Varying a nanobody against a Schistosomatidae SCP domain-containing protein

The target is an SCP domain-containing protein from Schistosomatidae: MHKVIFTSCLILQLVVLHGNAQETEETKTILEFHNTVRKAALAGKIPNQPKAKVMPPLTWNEKLAEIAQKHVDKCVLESGKMEDLYVKRYESVGQGVAEHISIQKLLETWYEEHKDYKFDTNECPKECGNYKQMVWATTKEIGCGTKLCGEKQMVVCNYGPGADDGKPYEKAGDSGEAGEE

The starting nanobody is: EVQLLESGGGEVQPGGSLRLSCAASGFTVGDNSMSWYRQAPGKQREWVSTIKYDGTTLYAESVKGRFTISRDNAKNTLYLQMSSLRAEDTAVYYCAKWGGFYPSPSMFIISAAYWGQGTLVTVKP

Structure prediction before any mutation:
């Protein structure tokens, strides 16, 4: 979780409080994971998924992260509170909430939803919404919060713009295929 | 069917005032979060103000102190009272209704899902 430092004259010798430094390391992990997956989509390297025509990297947004951290601090696996998700800059916001034994495993679970996602029909027999948001081409920013809730790491990520119920990106090589067959 | 109809736009001198209205049907304004957005020529659409379902109001920094969002639940109408208008306020103003859905149990999407056609506000030089 964190590093802590104290001085002997003060109880709170310098615990490098994990909040500041560790949030930076964990947020880098989350951002880099997303951008690695997005690069893979652009390169056509996600198994059984088409190559993306355009897939810009995400950048970190501090307001999205602040909202996410306030939410994750509750240690509740709930999402969807409208009042918590207004981010003035965006016409949509996505919020993913999950827990796992580690942040890395949590992100892998979100990514592995690609195994069930049927791109051409936009169908999913199980859950694909976290993967679809991860590779949502028009999403520009991400901001997340993390907290150890009991024995599990909980993550809340906010995305702006959020996904919709369509396909996450346009295929490379395009729909130059004539849809008129 | 959700419908939003903006009105009250027009030309106004700098420093002037206008009140925009957004008549809603197909849902109850007071049960929903509602926003005003605007789009100036050649610019991306930008957020102006929101009134949340619980009545909390939020404003873009550029309009704080000059604009007031409000609603009349009996008339099912959203308002934007604009005062101290400036040239940079010239834009098409849109009313939007927020809505949400779950593409999966652990992912929630909230969006400005329904929009009116807009009403033009022009602040003369």
């Amino acid at each position: 979780m964190h590093k802590v430092i104290f001085t002997s004259c003060l109880i709170l010798q310098l615990v490098v409080l994990h909040g500041n430094a560790q949030e930076t390391e964990e947020t880098k992990t989350i951002l880099e994971f997303h951008n690695t997956v997005r690069k893979a989509a652009l390169a056509g390297k996600i198994p059984n998924q088409p190559k993306a025509k355009v897939m810009p990297p995400l950048t970190w947004n501090e307001k999205l992260a602040e909202i996410a951290q306030k939410h994750v601090d509750k240690c509740v696996l709930e999402s969807g509170k409208m009042e918590d998700l207004y981010v003035k800059r965006y016409e949509s916001v996505g919020q993913g909430v999950a827990e796992h034994i580690s942040i890395q495993k949590l992100l892998e679970t979100w990514y592995e939803e690609h195994k069930d996602y049927k791109f051409d029909t936009n169908e999913c027999p199980k859950e694909c919404g976290n993967y679809k948001q991860m590779v949502w081409a028009t999403t520009k920013e991400i901001g997340c919060g993390t907290k150890l809730c009991g024995e599990k790491q909980m993550v809340v990520c906010n995305y702006g713009p959020g996904a919709d119920d369509g396909k996450p990106y346009e295929k490379a090589g395009d729909s130059g295929e004539a849809g008129e067959e | 069917e959700v419908q939003l109809l903006e009105s009250g736009g027009g030309e106004v001198q700098p420093g002037g005032s206008l009140r925009l209205s957004c008549a809603a049907s197909g849902f109850t304004v007071g049960d929903n979060s509602m926003s005003w957005y605007r789009q100036a020529p050649g610019k991306q659409r930008e957020w102006v103000s929101t009134i949340k379902y619980d009545g909390t109001t939020l404003y873009a920094e550029s309009v704080k102190g000059r604009f007031t969002i409000s609603r009349d639940n009996a008339k099912n109408t959203l308002y934007l009272q604009m005062s101290s208008l400036r040239a940079e306020d010239t834009a098409v103003y849109y009313c939007a209704k927020w809505g949400g859905f779950y593409p999966s149990p652990s992912m929630f999407i909230i969006s400005a899902a329904y929009w009116g056609q807009g009403t033009l506000v022009t602040v003369k030089p």

Every structure and every effect on binding described here is computed, and none has been measured.

Round 1 makes two mutations in the binder's CDR3 loop, Y102V/F108K. Tyr102 hydrogen bonds to the backbone of target Ser79, while Phe108 rests on target Gly80 and pairs backbones with Gln95. In the prediction, the pair appears detrimental to binding, so the starting design remains the template, the best design so far. The variant has no reliable pose. Losing aromatic surface may be the cost, but neither mutation can be blamed individually.

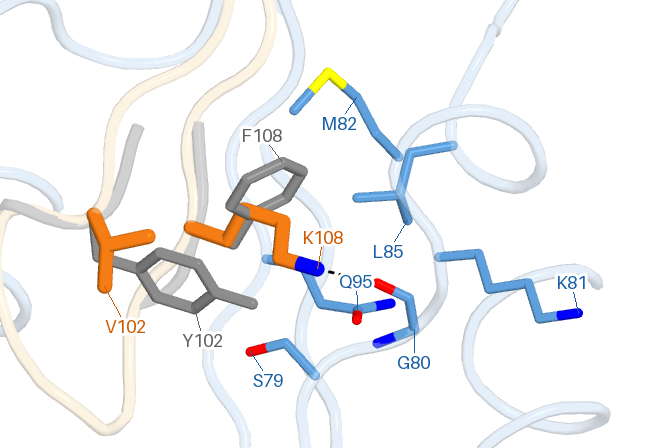
Y102V and F108K near target Ser79, Gly80 and Gln95, with old side chains in gray, new ones in orange and target residues in blue. Here and below, any dashes link polar atoms that lie close in one sampled model; the text counts only contacts that most of the models share.

Round 2 tries D54L/F101Y. Binder Asp54, in CDR2, has no lasting contact with the target, and Phe101, in CDR3, lies against target Asp164 and Asp165. The variant is predicted to bind about as well, and the template stays. Leu54 is no more engaged than the aspartate was. Tyr101 keeps the packing and adds hydrogen bonds to the backbone of those target residues, which may only repay the cost of taking its hydroxyl out of water.

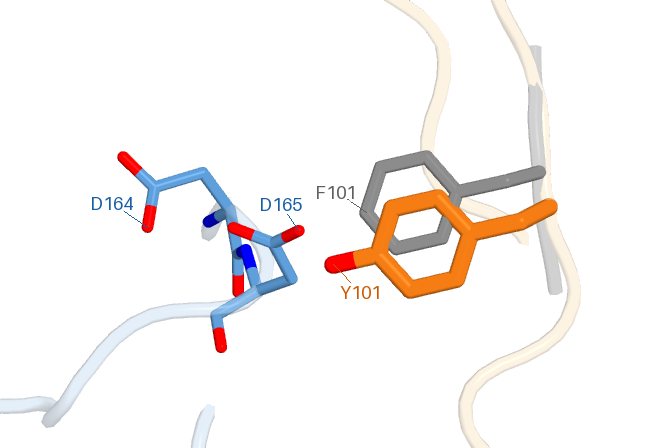
F101Y beside target Asp164 and Asp165.

Round 3 is S104Y/I109V, both in CDR3, where Ser104 touches target Glu127 and Ile109 touches target Ala163. Relative to the template, the pair makes the nanobody a poorer predicted binder, and it is dropped. The model cannot place this variant with confidence. Tyrosine might crowd the target loop, or valine might fall short of Ala163, but the round does not separate these effects.

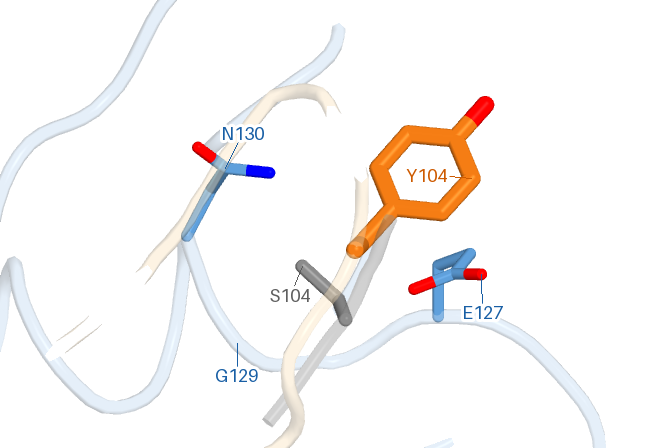
S104Y with target Glu127, Gly129 and Asn130.

Round 4 changes only the binder isoleucine that sits on target Ala163, with I109F. This appears strongly detrimental to predicted binding, and Ile109 stays. No trustworthy pose emerges to show why. One possibility is that the site fits isoleucine closely and has no room for a rigid ring, which would also be compatible with the valine result.

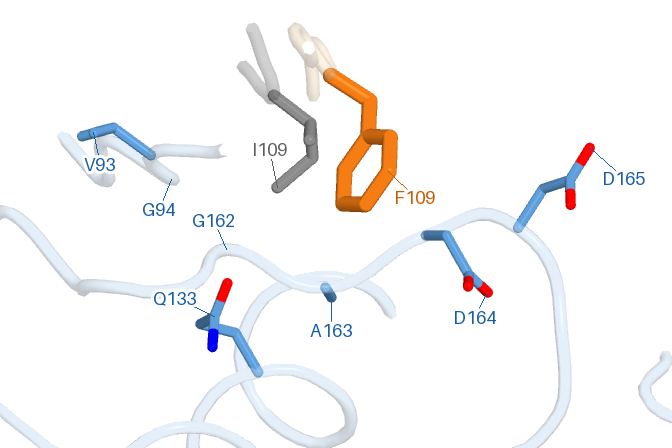
I109F laid onto the earlier design's pose, near target Val93, Gln133 and Ala163.

Round 5 moves to CDR2 with K52F. Binder Lys52 lies against target Glu83 and Tyr86 and hydrogen bonds to the Glu83 backbone. The K52F variant is predicted to bind better and becomes the template. Phe52 trades the lysine's contacts for packing against Met82, in a target helix. A nonpolar ring probably suits this greasy patch better than a charged group that is costly to bury, even with a glutamate nearby.

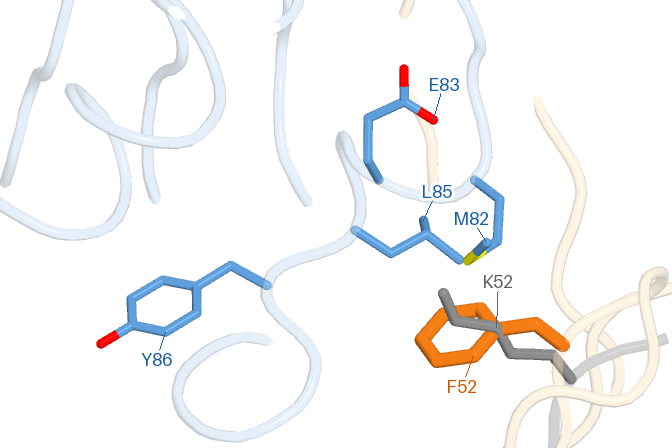
K52F beside target Met82, Glu83, Leu85 and Tyr86.

Round 6 tests F101G, at the CDR3 ring that covers target Asp164 and Asp165. Compared with the template, it makes the nanobody a far poorer binder in the model and is discarded. The variant's pose is uncertain, but glycine both removes a packing surface and loosens the backbone. Since tyrosine is tolerated here in round 2, the ring itself seems to be what matters.

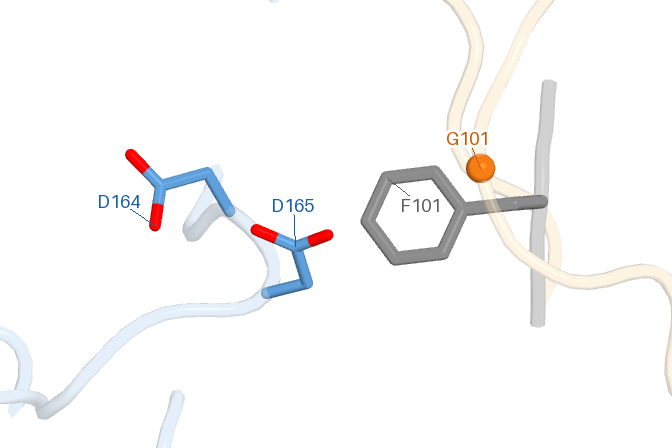
F101G laid onto the earlier design's pose, with target Asp164 and Asp165.

Round 7 introduces S111K at a CDR3 serine that touches Ser92 on a target strand. The mutation appears beneficial to computed binding and is carried forward. Lys111 keeps that contact and forms a salt bridge with target Asp164. The charge pairing seems to outweigh losses elsewhere: binder Phe101 leaves target Asp165, binder Ser104 leaves target Glu127, and binder Ser106 loses its backbone hydrogen bond with target Val97.

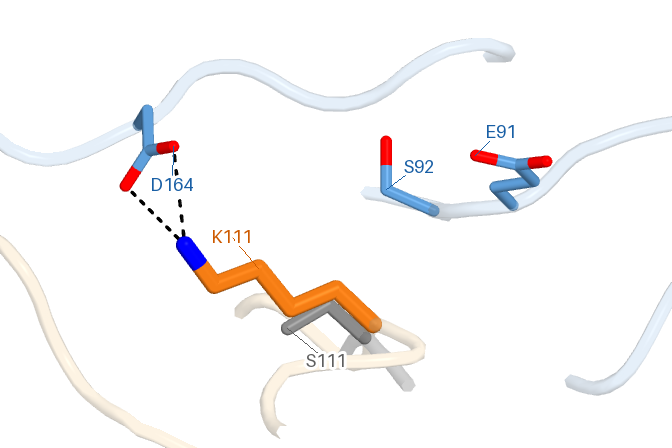
S111K with target Glu91, Ser92 and Asp164.

Round 8 turns to CDR1 with S33L, where binder Ser33 rests against target Met82. The variant is predicted to bind much better and takes over as the template. Leu33 spans target Met82 and Tyr86, and binder Ile110 now reaches Tyr86 too. Meanwhile, binder Leu58 eases away from Tyr86 and binder Trp98 from Met82. Leucine likely fills a hydrophobic space that the small, polar serine leaves open.

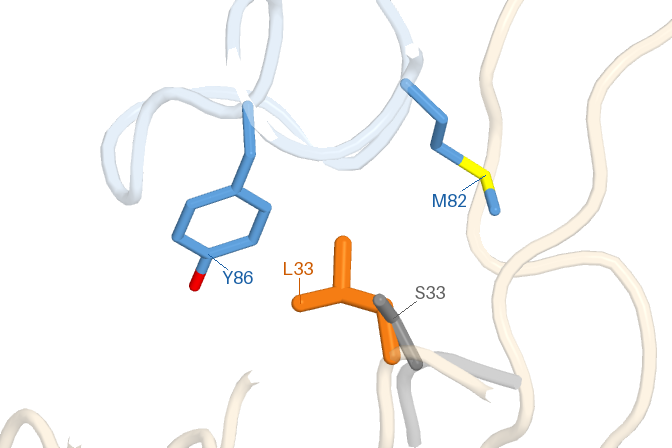
S33L beside target Met82 and Tyr86.

Round 9 makes L58Y at a CDR2 leucine that now only grazes target Tyr86. Against the template, this yields a much poorer predicted binder, so Leu58 stays. Tyr58 finds no stable contact, and binder Ser104 loses a hydrogen bond to the backbone of target Gly129. These modest changes do not readily explain so large a drop.

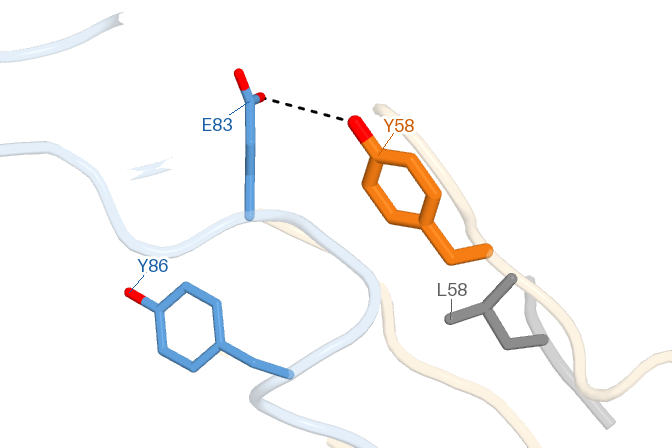
L58Y near target Glu83 and Tyr86.

Round 10 tries T50V in CDR2. Binder Thr50 both packs against target Tyr86 and hydrogen bonds to it. The mutation appears detrimental to modelled binding and is not kept. Valine has nearly the same shape, with a methyl in place of the hydroxyl, and it preserves the packing without the hydrogen bond. That suggests the polar contact is useful even amid so much hydrophobic packing.

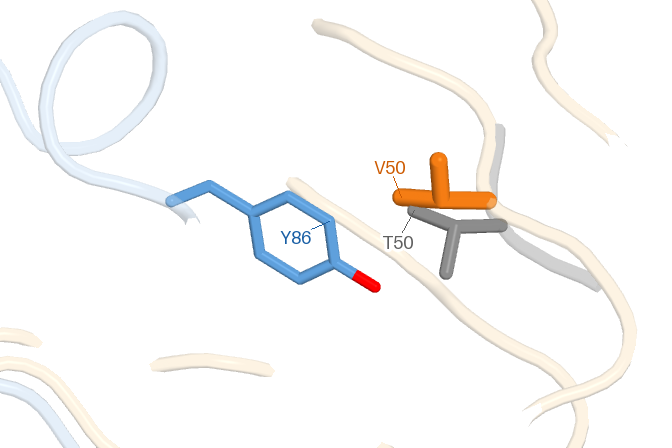
T50V beside target Tyr86.

Round 11 is L33N, replacing the binder leucine that lies across target Met82 and Tyr86. The variant is expected to bind far worse, and the template is unchanged. Asn33 only brushes target Met82 and Glu83, and binder Ile110 loses its packing against target Tyr86. Asparagine is close to leucine in size, so the position probably needs nonpolar character as well as bulk.

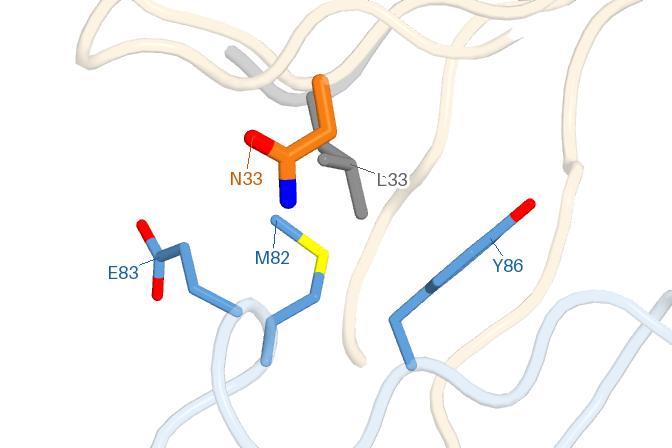
L33N with target Met82, Glu83 and Tyr86.

Round 12 swaps one aromatic for another in CDR3 with W98Y. Binder Trp98 leans on target Tyr86 and Glu91. Relative to the template, the mutation makes a far poorer binder by prediction and is set aside. Tyr98 still meets Tyr86 but no longer Glu91, and the hydrogen bond from binder Ser104 to target Gly129 disappears. The broader tryptophan ring may be needed to bridge this stretch of the target.

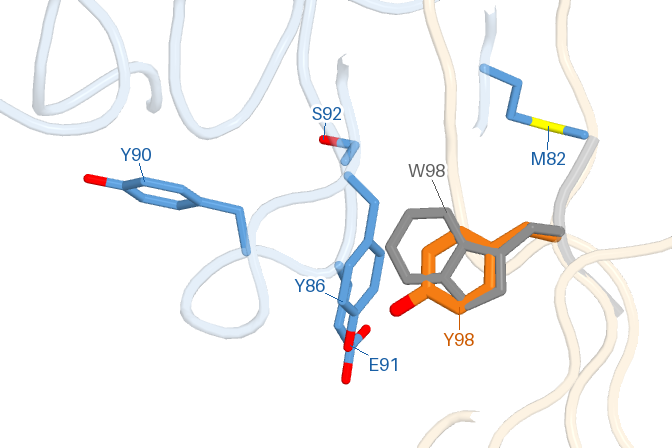
W98Y among target Met82, Tyr86 and Glu91.

Round 13 tests S35L, at a CDR1 serine in only faint contact with target Tyr86. It appears highly detrimental to predicted binding, and Ser35 stays. Leu35 does pack against Tyr86, so the contacts alone do not account for the result. This position usually has little spare room in a nanobody, and a larger side chain may disturb the binder residues around it.

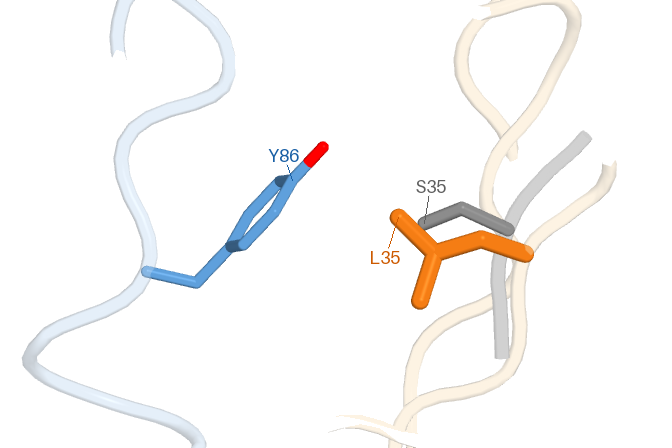
S35L beside target Tyr86.

Round 14 makes P105S, where the CDR3 proline lightly touches target Lys126 and Glu127. The variant is computed to bind about as well and is not adopted. Ser105 hydrogen bonds to Glu127 through its backbone and side chain, and binder Ser106 regains its backbone pairing with target Val97. However, Ser106 gives up its own hydrogen bonds to Glu127, and binder Ser104 its bond to target Gly129. The gains and losses plausibly cancel.

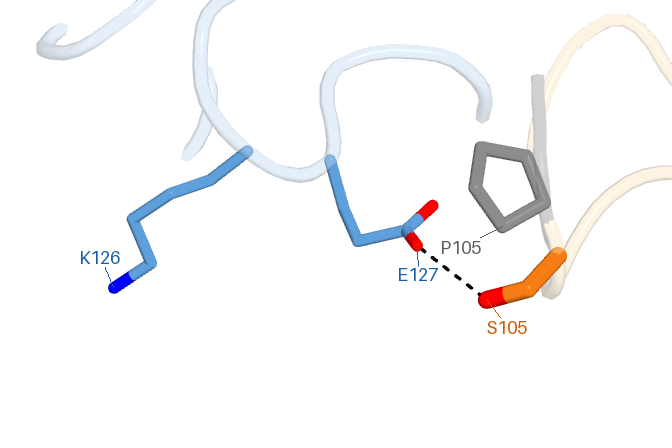
P105S with target Lys126 and Glu127.

Round 15 combines Y53S/P103L. Tyr53 in CDR2 rests on target Glu83, and Pro103 in CDR3 skims target Asp164 and Asp165. Compared with the template, the pair makes the nanobody a better predicted binder, and both mutations are carried forward. Ser53 hydrogen bonds to Glu83 through its backbone and side chain, while Leu103 settles against target Gly129. Nearby, binder Leu33 shifts from target Met82 to Glu83. Binder Leu58 and Ser104 regain their packing against target Tyr86 and Glu127 respectively, and binder Ile109 leaves target Gly162. A polar partner for the glutamate, the added leucine packing or both could be responsible.

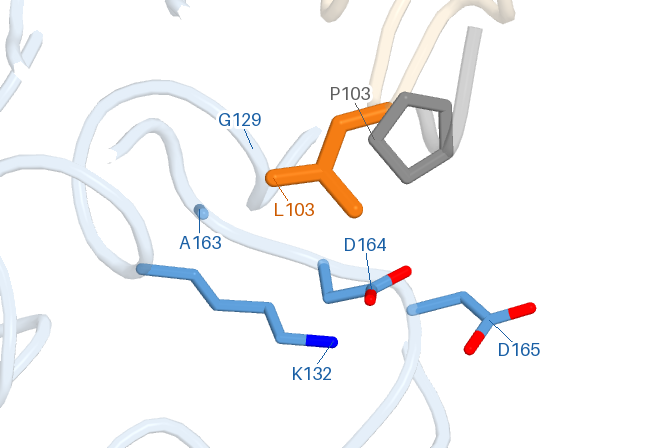
P103L near target Gly129, Lys132, Asp164 and Asp165.

Round 16 tries L33A, with binder Leu33 now lying against target Glu83 and Tyr86. The mutation appears detrimental to binding in the model, so leucine is retained. Ala33 makes only glancing contact with target Met82, and binder Ser53 loses its hydrogen bonds to Glu83. Alanine is nonpolar but probably too short, which fits the serine and asparagine results in pointing to a need for both reach and hydrophobicity.

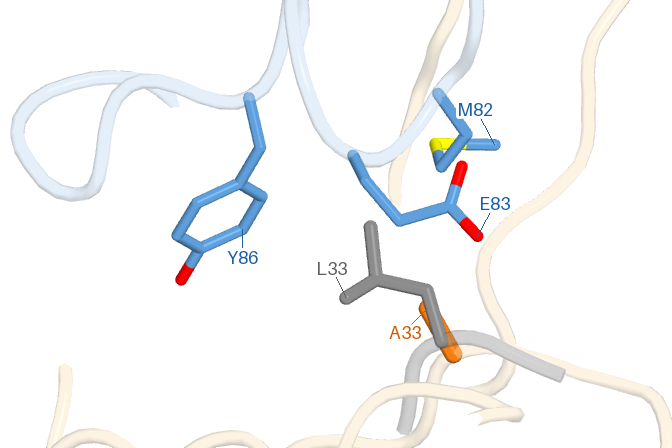
L33A with target Met82, Glu83 and Tyr86.

Round 17 is S106T in CDR3. Binder Ser106 pairs backbones with target Val97 and hydrogen bonds to target Asn130. The variant is predicted to bind about equally well, and the template stands. Thr106 makes the same contacts, presumably because it keeps the hydroxyl and its extra methyl neither clashes nor fills a gap.

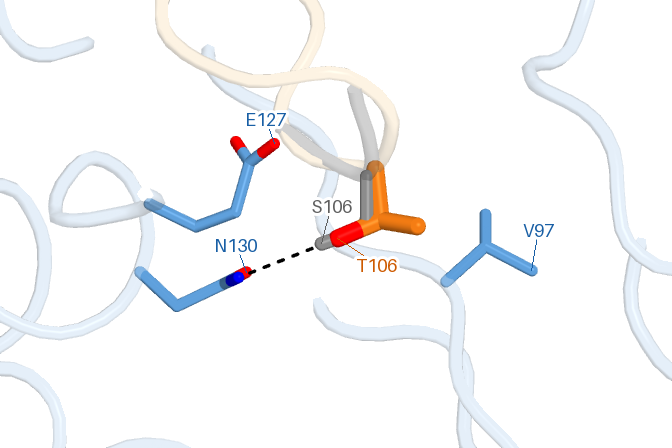
S106T with target Val97, Glu127 and Asn130.

The best design overall carries S33L/K52F/Y53S/P103L/S111K. It is predicted to bind far better than the start, and its interface is modelled with confidence. Its sequence is: EVQLLESGGGEVQPGGSLRLSCAASGFTVGDNLMSWYRQAPGKQREWVSTIFSDGTTLYAESVKGRFTISRDNAKNTLYLQMSSLRAEDTAVYYCAKWGGFYLSPSMFIIKAAYWGQGTLVTVKP

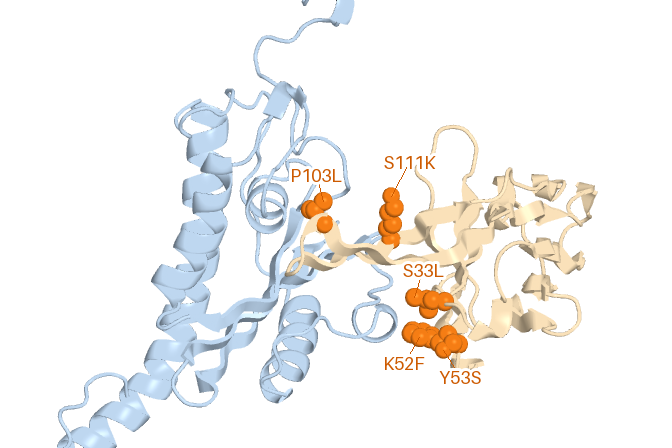
The whole final complex, with the target in pale blue, the binder in pale orange and the side chains that differ from the start as orange spheres.

Taken together, the predictions favor a binder that surrounds target Met82, Glu83 and Tyr86 with well-fitted, mostly nonpolar side chains. On the binder, that means leucine at 33, phenylalanine at 52 and tryptophan at 98, with Thr50 offering a hydroxyl to Tyr86. Binder Ser53 gives Glu83 a hydrogen bonding partner, although its benefit is seen only together with Leu103. Near target Asp164, the predictions favor an aromatic ring at binder position 101 and a lysine at 111 for the salt bridge, with Ile109 left in place against target Ala163.

Much of the remaining modelled interface comes from CDR3 running along a target strand. Binder Ser106, Phe108, Ile110 and Ala112 pair backbones with target Val97, Gln95, Val93 and Glu91, and binder Met107 nestles between that strand and a helix. The binder's framework residues Tyr37, Arg45 and Trp115 gather around target Glu91. Most of these positions are not varied, so their importance is inferred from the structure.

The predictions disfavor small or polar residues at binder position 33, valine at 50, tyrosine at 98 and glycine at 101. They also disfavor the bulkier replacements tried at 35, 58 and 109, and the pairs Y102V/F108K and S104Y/I109V. There is some freedom for serine at 105, threonine at 106 and the pair D54L/F101Y, where adding or rearranging hydrogen bonds, or simply keeping them, leaves predicted binding about where it was.